# Minibinder variants against a transposase IS200-like domain-containing protein

Target, a bacterial transposase IS200-like domain-containing protein: MKKQALNTLHHSVFNIHYHLVLMTKYRRLCITPEVAAYLESQYKRLLETWDCKLLECNGEPDHLHLLISANPKIQPSKMVNSLKTATSRLVRKEFSEHLGRFYWKPVFYSRSYCLVSCGGAPLDIVKQYLDQQEGFD

Starting binder: MTREEKYKKFMENARKGAKEALKDYDSPAAERAYELAEELAENIFKNFDSDEDDVENGESLVKVMAKVYLKELQ

The two are predicted to dock like this:
Amino acid sequence: MKKQALNTLHHSVFNIHYHLVLMTKYRRLCITPEVAAYLESQYKRLLETWDCKLLECNGEPDHLHLLISANPKIQPSKMVNSLKTATSRLVRKEFSEHLGRFYWKPVFYSRSYCLVSCGGAPLDIVKQYLDQQEGFD
Amino acid sequence: MTREEKYKKFMENARKGAKEALKDYDSPAAERAYELAEELAENIFKNFDSDEDDVENGESLVKVMAKVYLKELQ
Repeated sequence: MKKQALNTLHHSVFNIHYHLVLMTKYRRLCITPEVAAYLESQYKRLLETWDCKLLECNGEPDHLHLLISANPKIQPSKMVNSLKTATSRLVRKEFSEHLGRFYWKPVFYSRSYCLVSCGGAPLDIVKQYLDQQEGFD
Repeated sequence: MTREEKYKKFMENARKGAKEALKDYDSPAAERAYELAEELAENIFKNFDSDEDDVENGESLVKVMAKVYLKELQ
């Protein structure tokens, strides 16, 4: 029986809800319904590898808003960086002709994103700028 | 542009986004959401990287977050 699960609740293991806003590089209006649907399916799959769950995903032509139920033990910046890196590569491969009309470099997302927590505590504002490229690009 | 000029343009765009997001709401929650959206915009700009960031990013990002704040305050 799950006596340990009850102790886990007392250690604040409730999932944290994050609102994540990802923007296209240079605010290009390149997120079509097909791109958004593809990204949503990839976000769902990838977040599960982080022991997180995609609760909502809403797309506009220049940004995506994700609602994520996250294990409080994860490091949010590492999760977001992994998600952005993987889905940038995947979407650029899947929609290479379409995205080639908007970008001359292998890019998709703005470096900046907004991450705000909203589970059980006062709203926290988390904004992180992460370099998505290394080396000689 | 100078950093001061970028700040003014970024905040102008951010306020535009927040106002558009909240235009149909006249409530204490909407007023608070606007205040939080302005605070968010200030925090975003503190980490502004002129080589990689665009003053126009404020409009889209803050517009989305203003709606988020309103929803959470209700």

All structures and binding outcomes here are computed predictions, not laboratory measurements.

## The start of helix 3

The D53→E variant is predicted to associate with the target more readily than the starting binder. Early in binder helix 3, D53 only grazes target S110 and S112, whereas E53 forms salt bridges with target K25 and R111, probably because glutamate reaches farther. The pose shifts: binder D51 pairs with target R111, and binder E52 loses its bridge to target K25. This design becomes the reference, the best so far, on which further mutations are made.

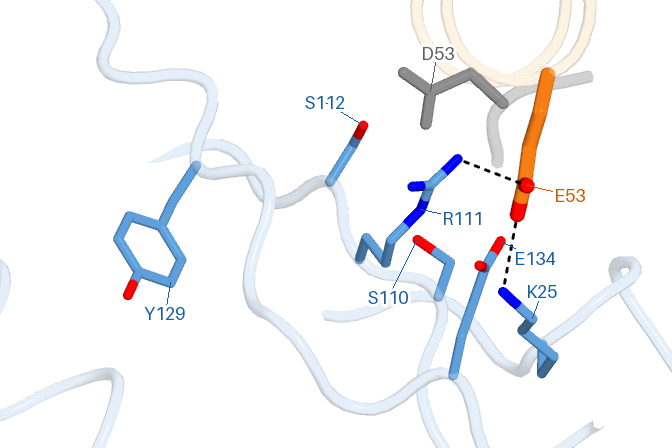
D53→E near target K25, S110, R111 and S112, with the old side chain gray, the new one orange and target residues blue. Each close-up shows one of several predicted models, with close polar atoms joined by dashes; the text counts only contacts that most of the models share.

## Helix 3 against the target's strands

With L61→V, the reference is expected to be matched as a binder. The smaller side chain still meets target V21, M23 and C114 but loses Y113. New hydrogen bonds from binder E53 and N57 may compensate. The reference keeps L61.

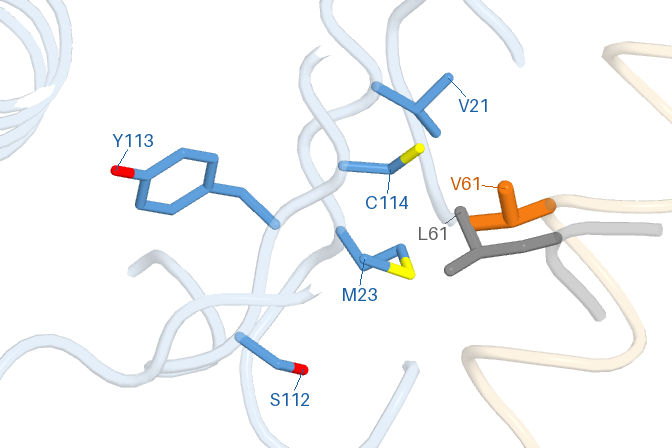
L61→V beside target V21, M23, Y113 and C114.

The V64→R + K71→T mutant is predicted to bind far less avidly than the reference and is dropped. Binder V64 had rested against target V21 and H63, and binder K71 had formed a salt bridge with target E56. The variant has no reliable pose; a bulky charge against a nonpolar patch, the lost bridge or both may be responsible.

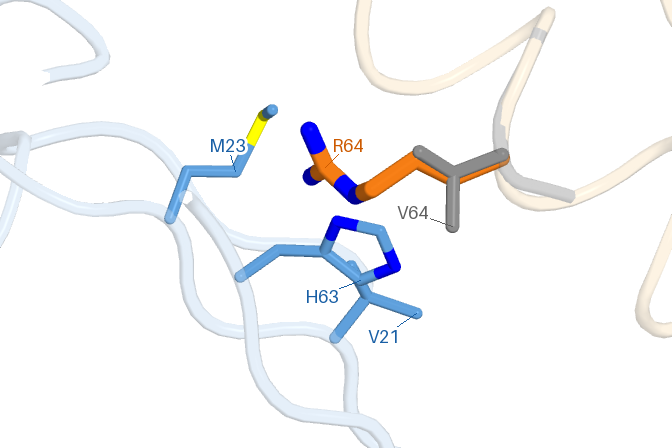
V64→R, laid onto the reference pose, near target V21, M23 and H63.

For D51→L + N57→D + L61→G, computed binding deteriorates sharply, and the reference stands. The mutations remove the charge that pairs with target R111, add a charge beside target S112 and delete the side chain covering target V21, M23, Y113 and C114. The binder cannot be placed with confidence, and the effects cannot be separated.

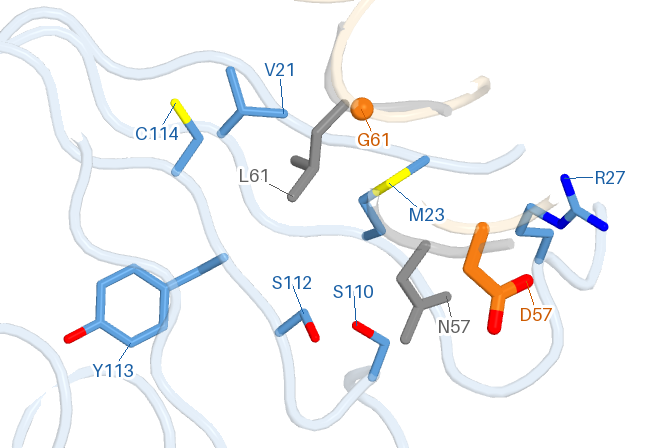
N57→D + L61→G, laid onto the reference pose, near target V21, M23, S112 and C114.

The N43→T + L61→F variant shows far better predicted binding and becomes the reference. In binder helix 2, T43 meets target I125, where N43 had no stable partner. F61 keeps the leucine's contacts and adds target S112. Broader packing plausibly explains the gain, though neither mutation is tested alone.

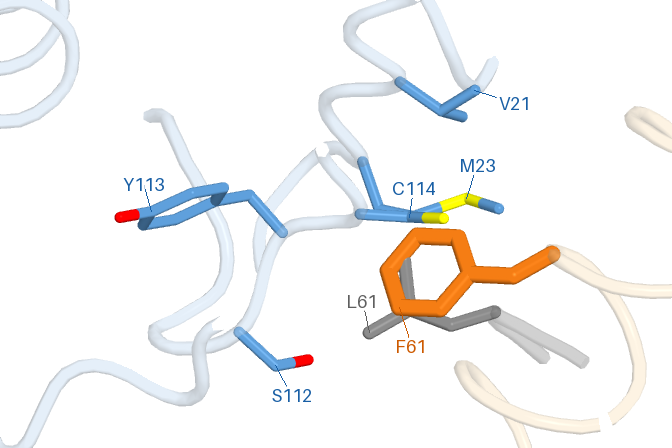
L61→F among target V21, M23, S112, Y113 and C114.

## The binder loop and neighboring helices

For D54→Q + E56→L + K71→M, binding is expected to fall steeply, so none is kept. Binder E56 only brushed target R27, but binder D54 and K71 formed salt bridges with target R111 and E56, respectively. No dependable pose emerges, perhaps because neutral side chains cannot sustain those pairings.

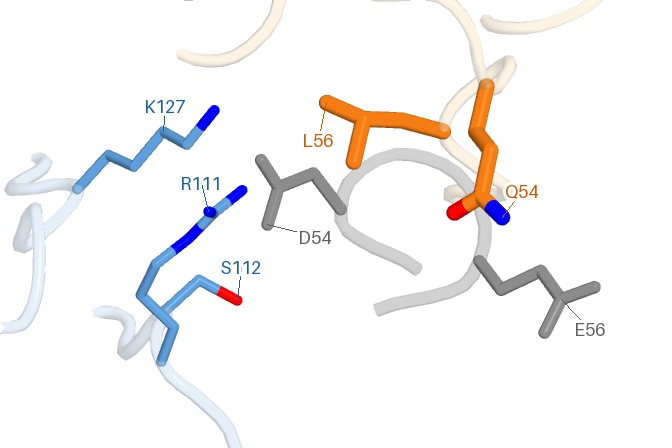
Binder D54→Q + E56→L, laid onto the reference pose, with target R111, S112 and K127.

The F48→Y variant is predicted to associate about as readily as the reference, which is retained. Neither ring at this binder loop position touches the target consistently, so the added hydroxyl seems to have little to act on.

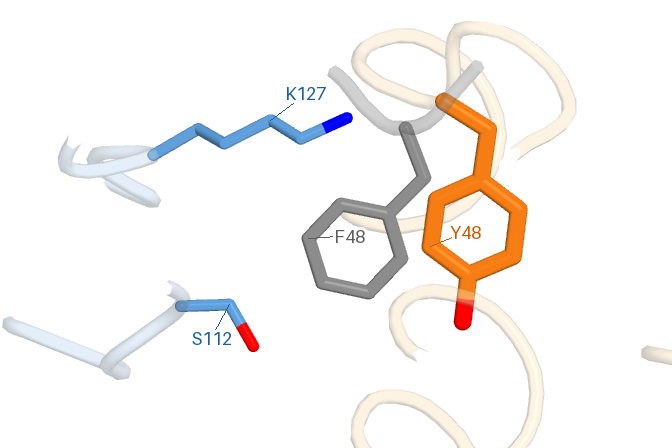
F48→Y with target S112 and K127.

With F61→M, the reference is matched in modelled binding and stays in place. Methionine reaches the same target residues, V21, M23, S112, Y113 and C114, suggesting that a long, flexible nonpolar side chain can stand in for the ring.

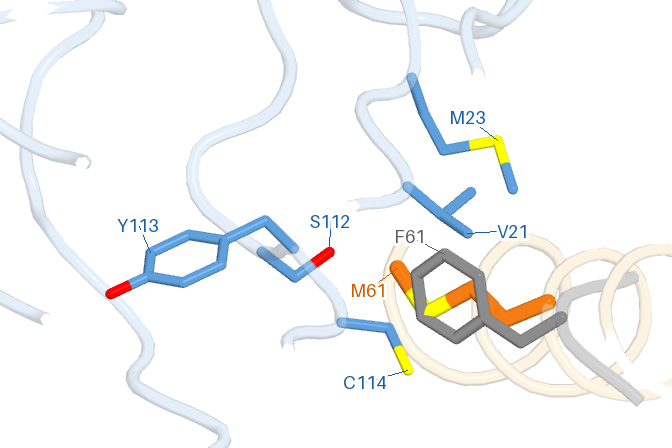
F61→M among target V21, M23, S112, Y113 and C114.

The F48→E + D51→N + F61→Y mutant is predicted to bind more avidly and becomes the reference. Y61 retains the nonpolar packing and hydrogen bonds to target S112, including its backbone, while binder N57 loses its bond to that serine. N51 gives up the salt bridge to target R111, binder D49 gains one, and position 48 still has no lasting contact. Tyrosine may suit a nonpolar patch with a polar rim, but its contribution is not isolated.

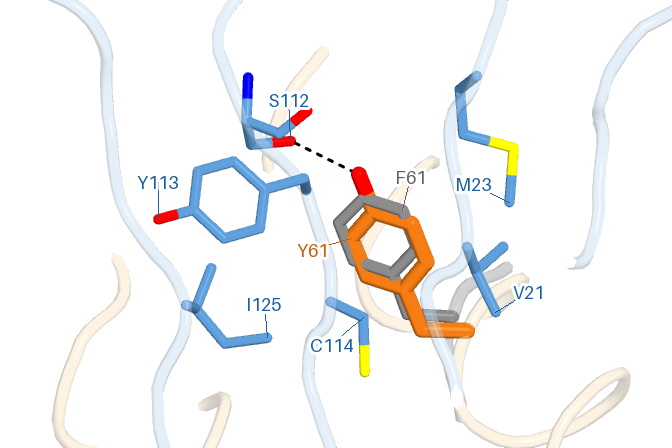
F61→Y among target V21, M23, S112, Y113 and C114.

For N47→D, computed binding holds steady, and the reference is unchanged. This helix 2 residue loses a marginal contact with target K127. Binder D49 also loses its bridge to target R111, apparently at little cost.

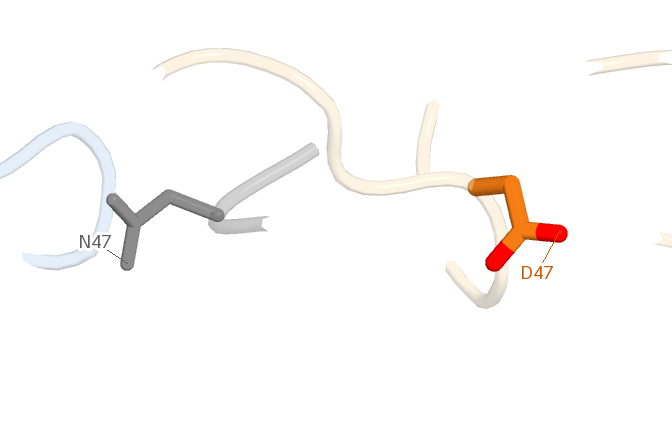
N47→D, with the old binder laid onto the new pose and no target residue close enough to draw.

## Polar and nonpolar contacts along helix 3

The N57→Q + S60→E + Y61→T variant shows far poorer predicted binding and is set aside. In the reference, binder N57 and S60 lie against target M23 and hydrogen bond to target S110 and R27, respectively. Longer replacements may crowd this area, and threonine probably cannot span the tyrosine's patch, but there is no trustworthy pose to confirm either idea.

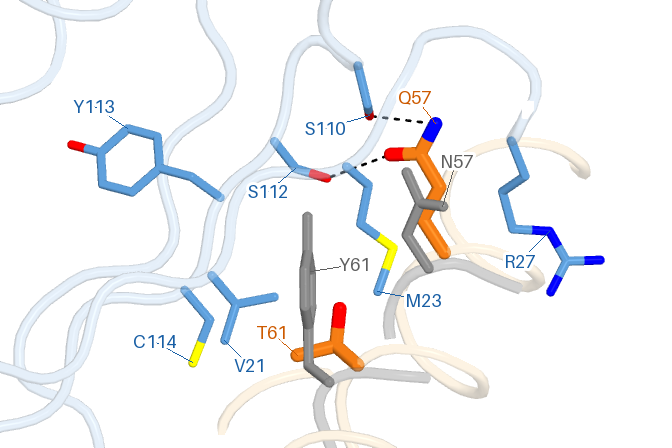
Y61→T + N57→Q near target V21, M23, R27, S110 and S112.

For N57→F, the model expects binding to fall sharply, and N57 stays. The ring touches target M23, R27 and S110, but the hydrogen bond to S110 disappears, as does the bridge from binder D49 to target R111. This site appears to prefer a compact polar group to added nonpolar bulk.

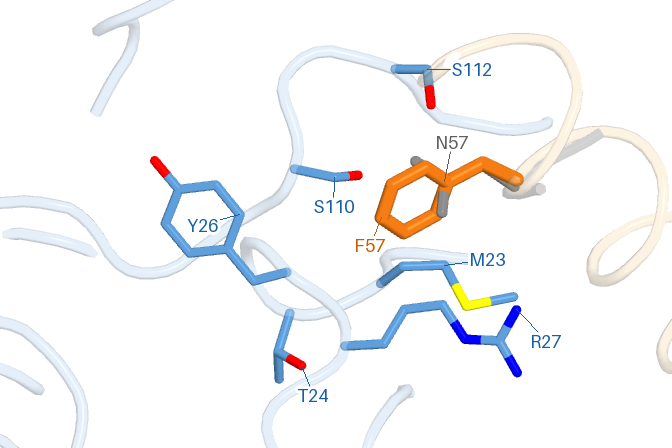
N57→F near target M23, R27 and S110, with the old binder laid onto the new pose.

The K71→R variant is predicted to associate about as readily as the reference and is not adopted. R71 forms a salt bridge with target E56, which K71 only skims in this reference. Binder D49 meanwhile loses its bridge to target R111.

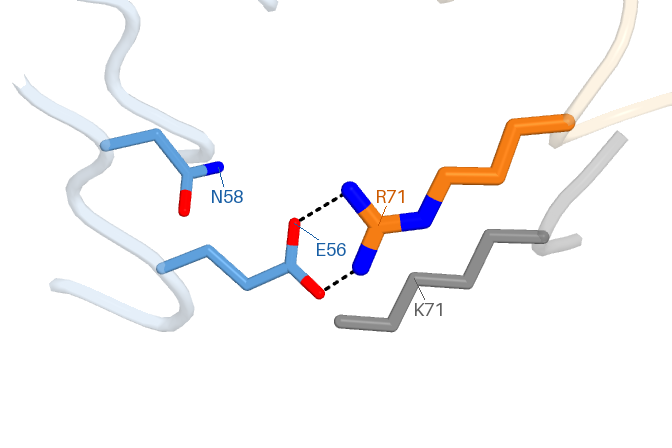
K71→R beside target E56 and N58.

With E48→Y + Y61→V, the reference is expected to remain by far the better binder. Position 48 still makes no persistent contact. V61 keeps target M23 and C114 but loses V21, Y113 and the S112 hydrogen bonds. The pose shifts, and binder L40, D54 and V64 also lose contacts. Valine is the likelier cause: it matched leucine earlier, but in a reference with weaker predicted binding.

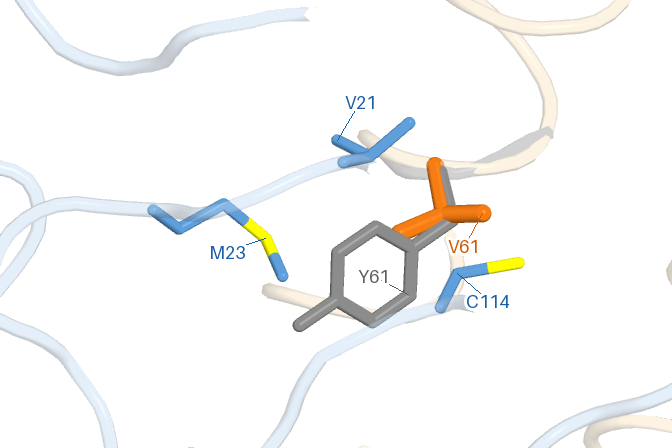
Y61→V near target V21, M23 and C114, with the old binder laid onto the new pose.

## Around target C114 and V116

The L40→V + E53→N + N57→P mutant is predicted to bind far less avidly and is discarded. Binder L40 had touched target C114, E53 had engaged target K25 and Y26, and N57 had bonded to target S110. No convincing pose is found. Shorter reach, lost charge and a helix-disrupting proline could each contribute.

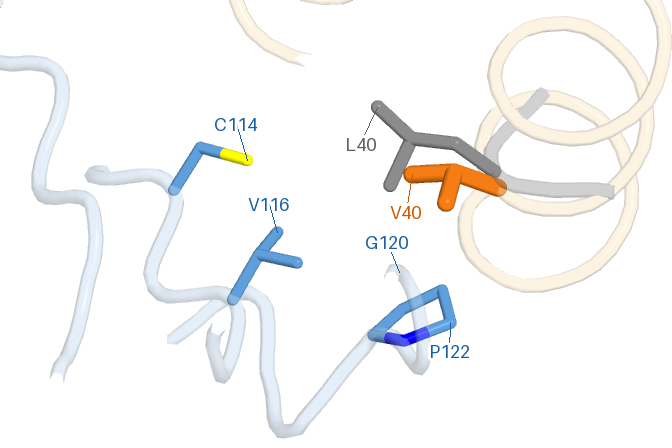
L40→V, laid onto the reference pose, near target C114, V116 and P122.

For D49→N + Y61→F + M65→F, modelled binding stays about level, leaving the reference in place. N49 loses the bridge to target R111, and F61 packs against target S112 without hydrogen bonding. F65 keeps target H19, V21 and V116 and adds C114, while binder N57 regains its bond to target S112. These gains may offset the losses.

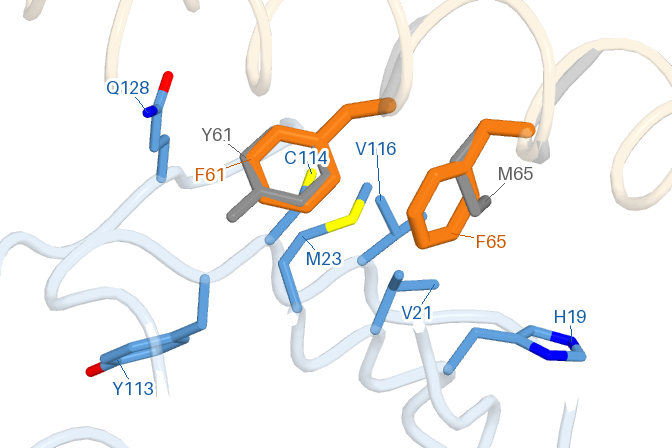
Y61→F + M65→F near target H19, V21, C114 and V116, with the old binder laid onto the new pose.

The D54→S + Y61→W + M65→L variant shows much poorer predicted binding and is not kept. S54 trades a salt bridge with target R111 for a hydrogen bond to S112. W61 reaches target L130 but loses the tyrosine's hydrogen bonds, and L65 loses target H19. The pose shifts, possibly to accommodate tryptophan, though no single mutation can be blamed.

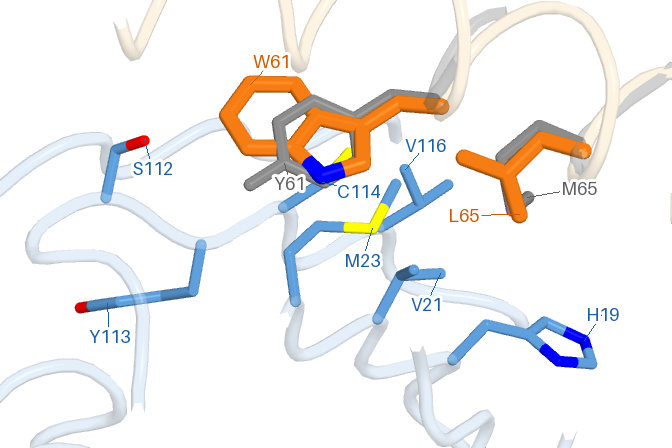
Y61→W + M65→L near target H19, V21, S112 and V116, with the old binder laid onto the new pose.

## The whole interface

The best design carries N43→T + F48→E + D51→N + D53→E + L61→Y and is predicted to bind far better than the start.

Its sequence: MTREEKYKKFMENARKGAKEALKDYDSPAAERAYELAEELAETIFKNEDSNEEDVENGESYVKVMAKVYLKELQ

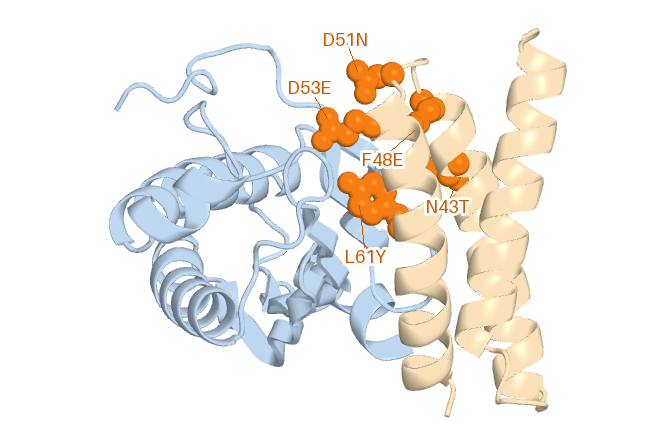
The final complex, with the target pale blue, the binder pale orange and side chains that differ from the start as orange spheres.

The predictions favor a helix that lays a nonpolar face across the target's strands. Binder position 61 is central, covering target V21, M23, Y113 and C114. Tyrosine there also bonds to target S112, and phenylalanine or methionine serves well in the backgrounds tried. Binder L40, V64, M65, V68 and Y69 extend this face.

Toward the target's loops, the predictions favor glutamate at binder position 53 for target K25, an acidic residue such as D54 near target R111, and small polar side chains at 57 and 60 for target S110 and R27. Binder positions 47, 48 and 71 tolerate conservative changes. Phenylalanine at 57 is strongly disfavored. On the less certain evidence of combined mutations, so are proline at 57, arginine at 64, removal of several charges together, and replacement of Y61 by a small residue or tryptophan.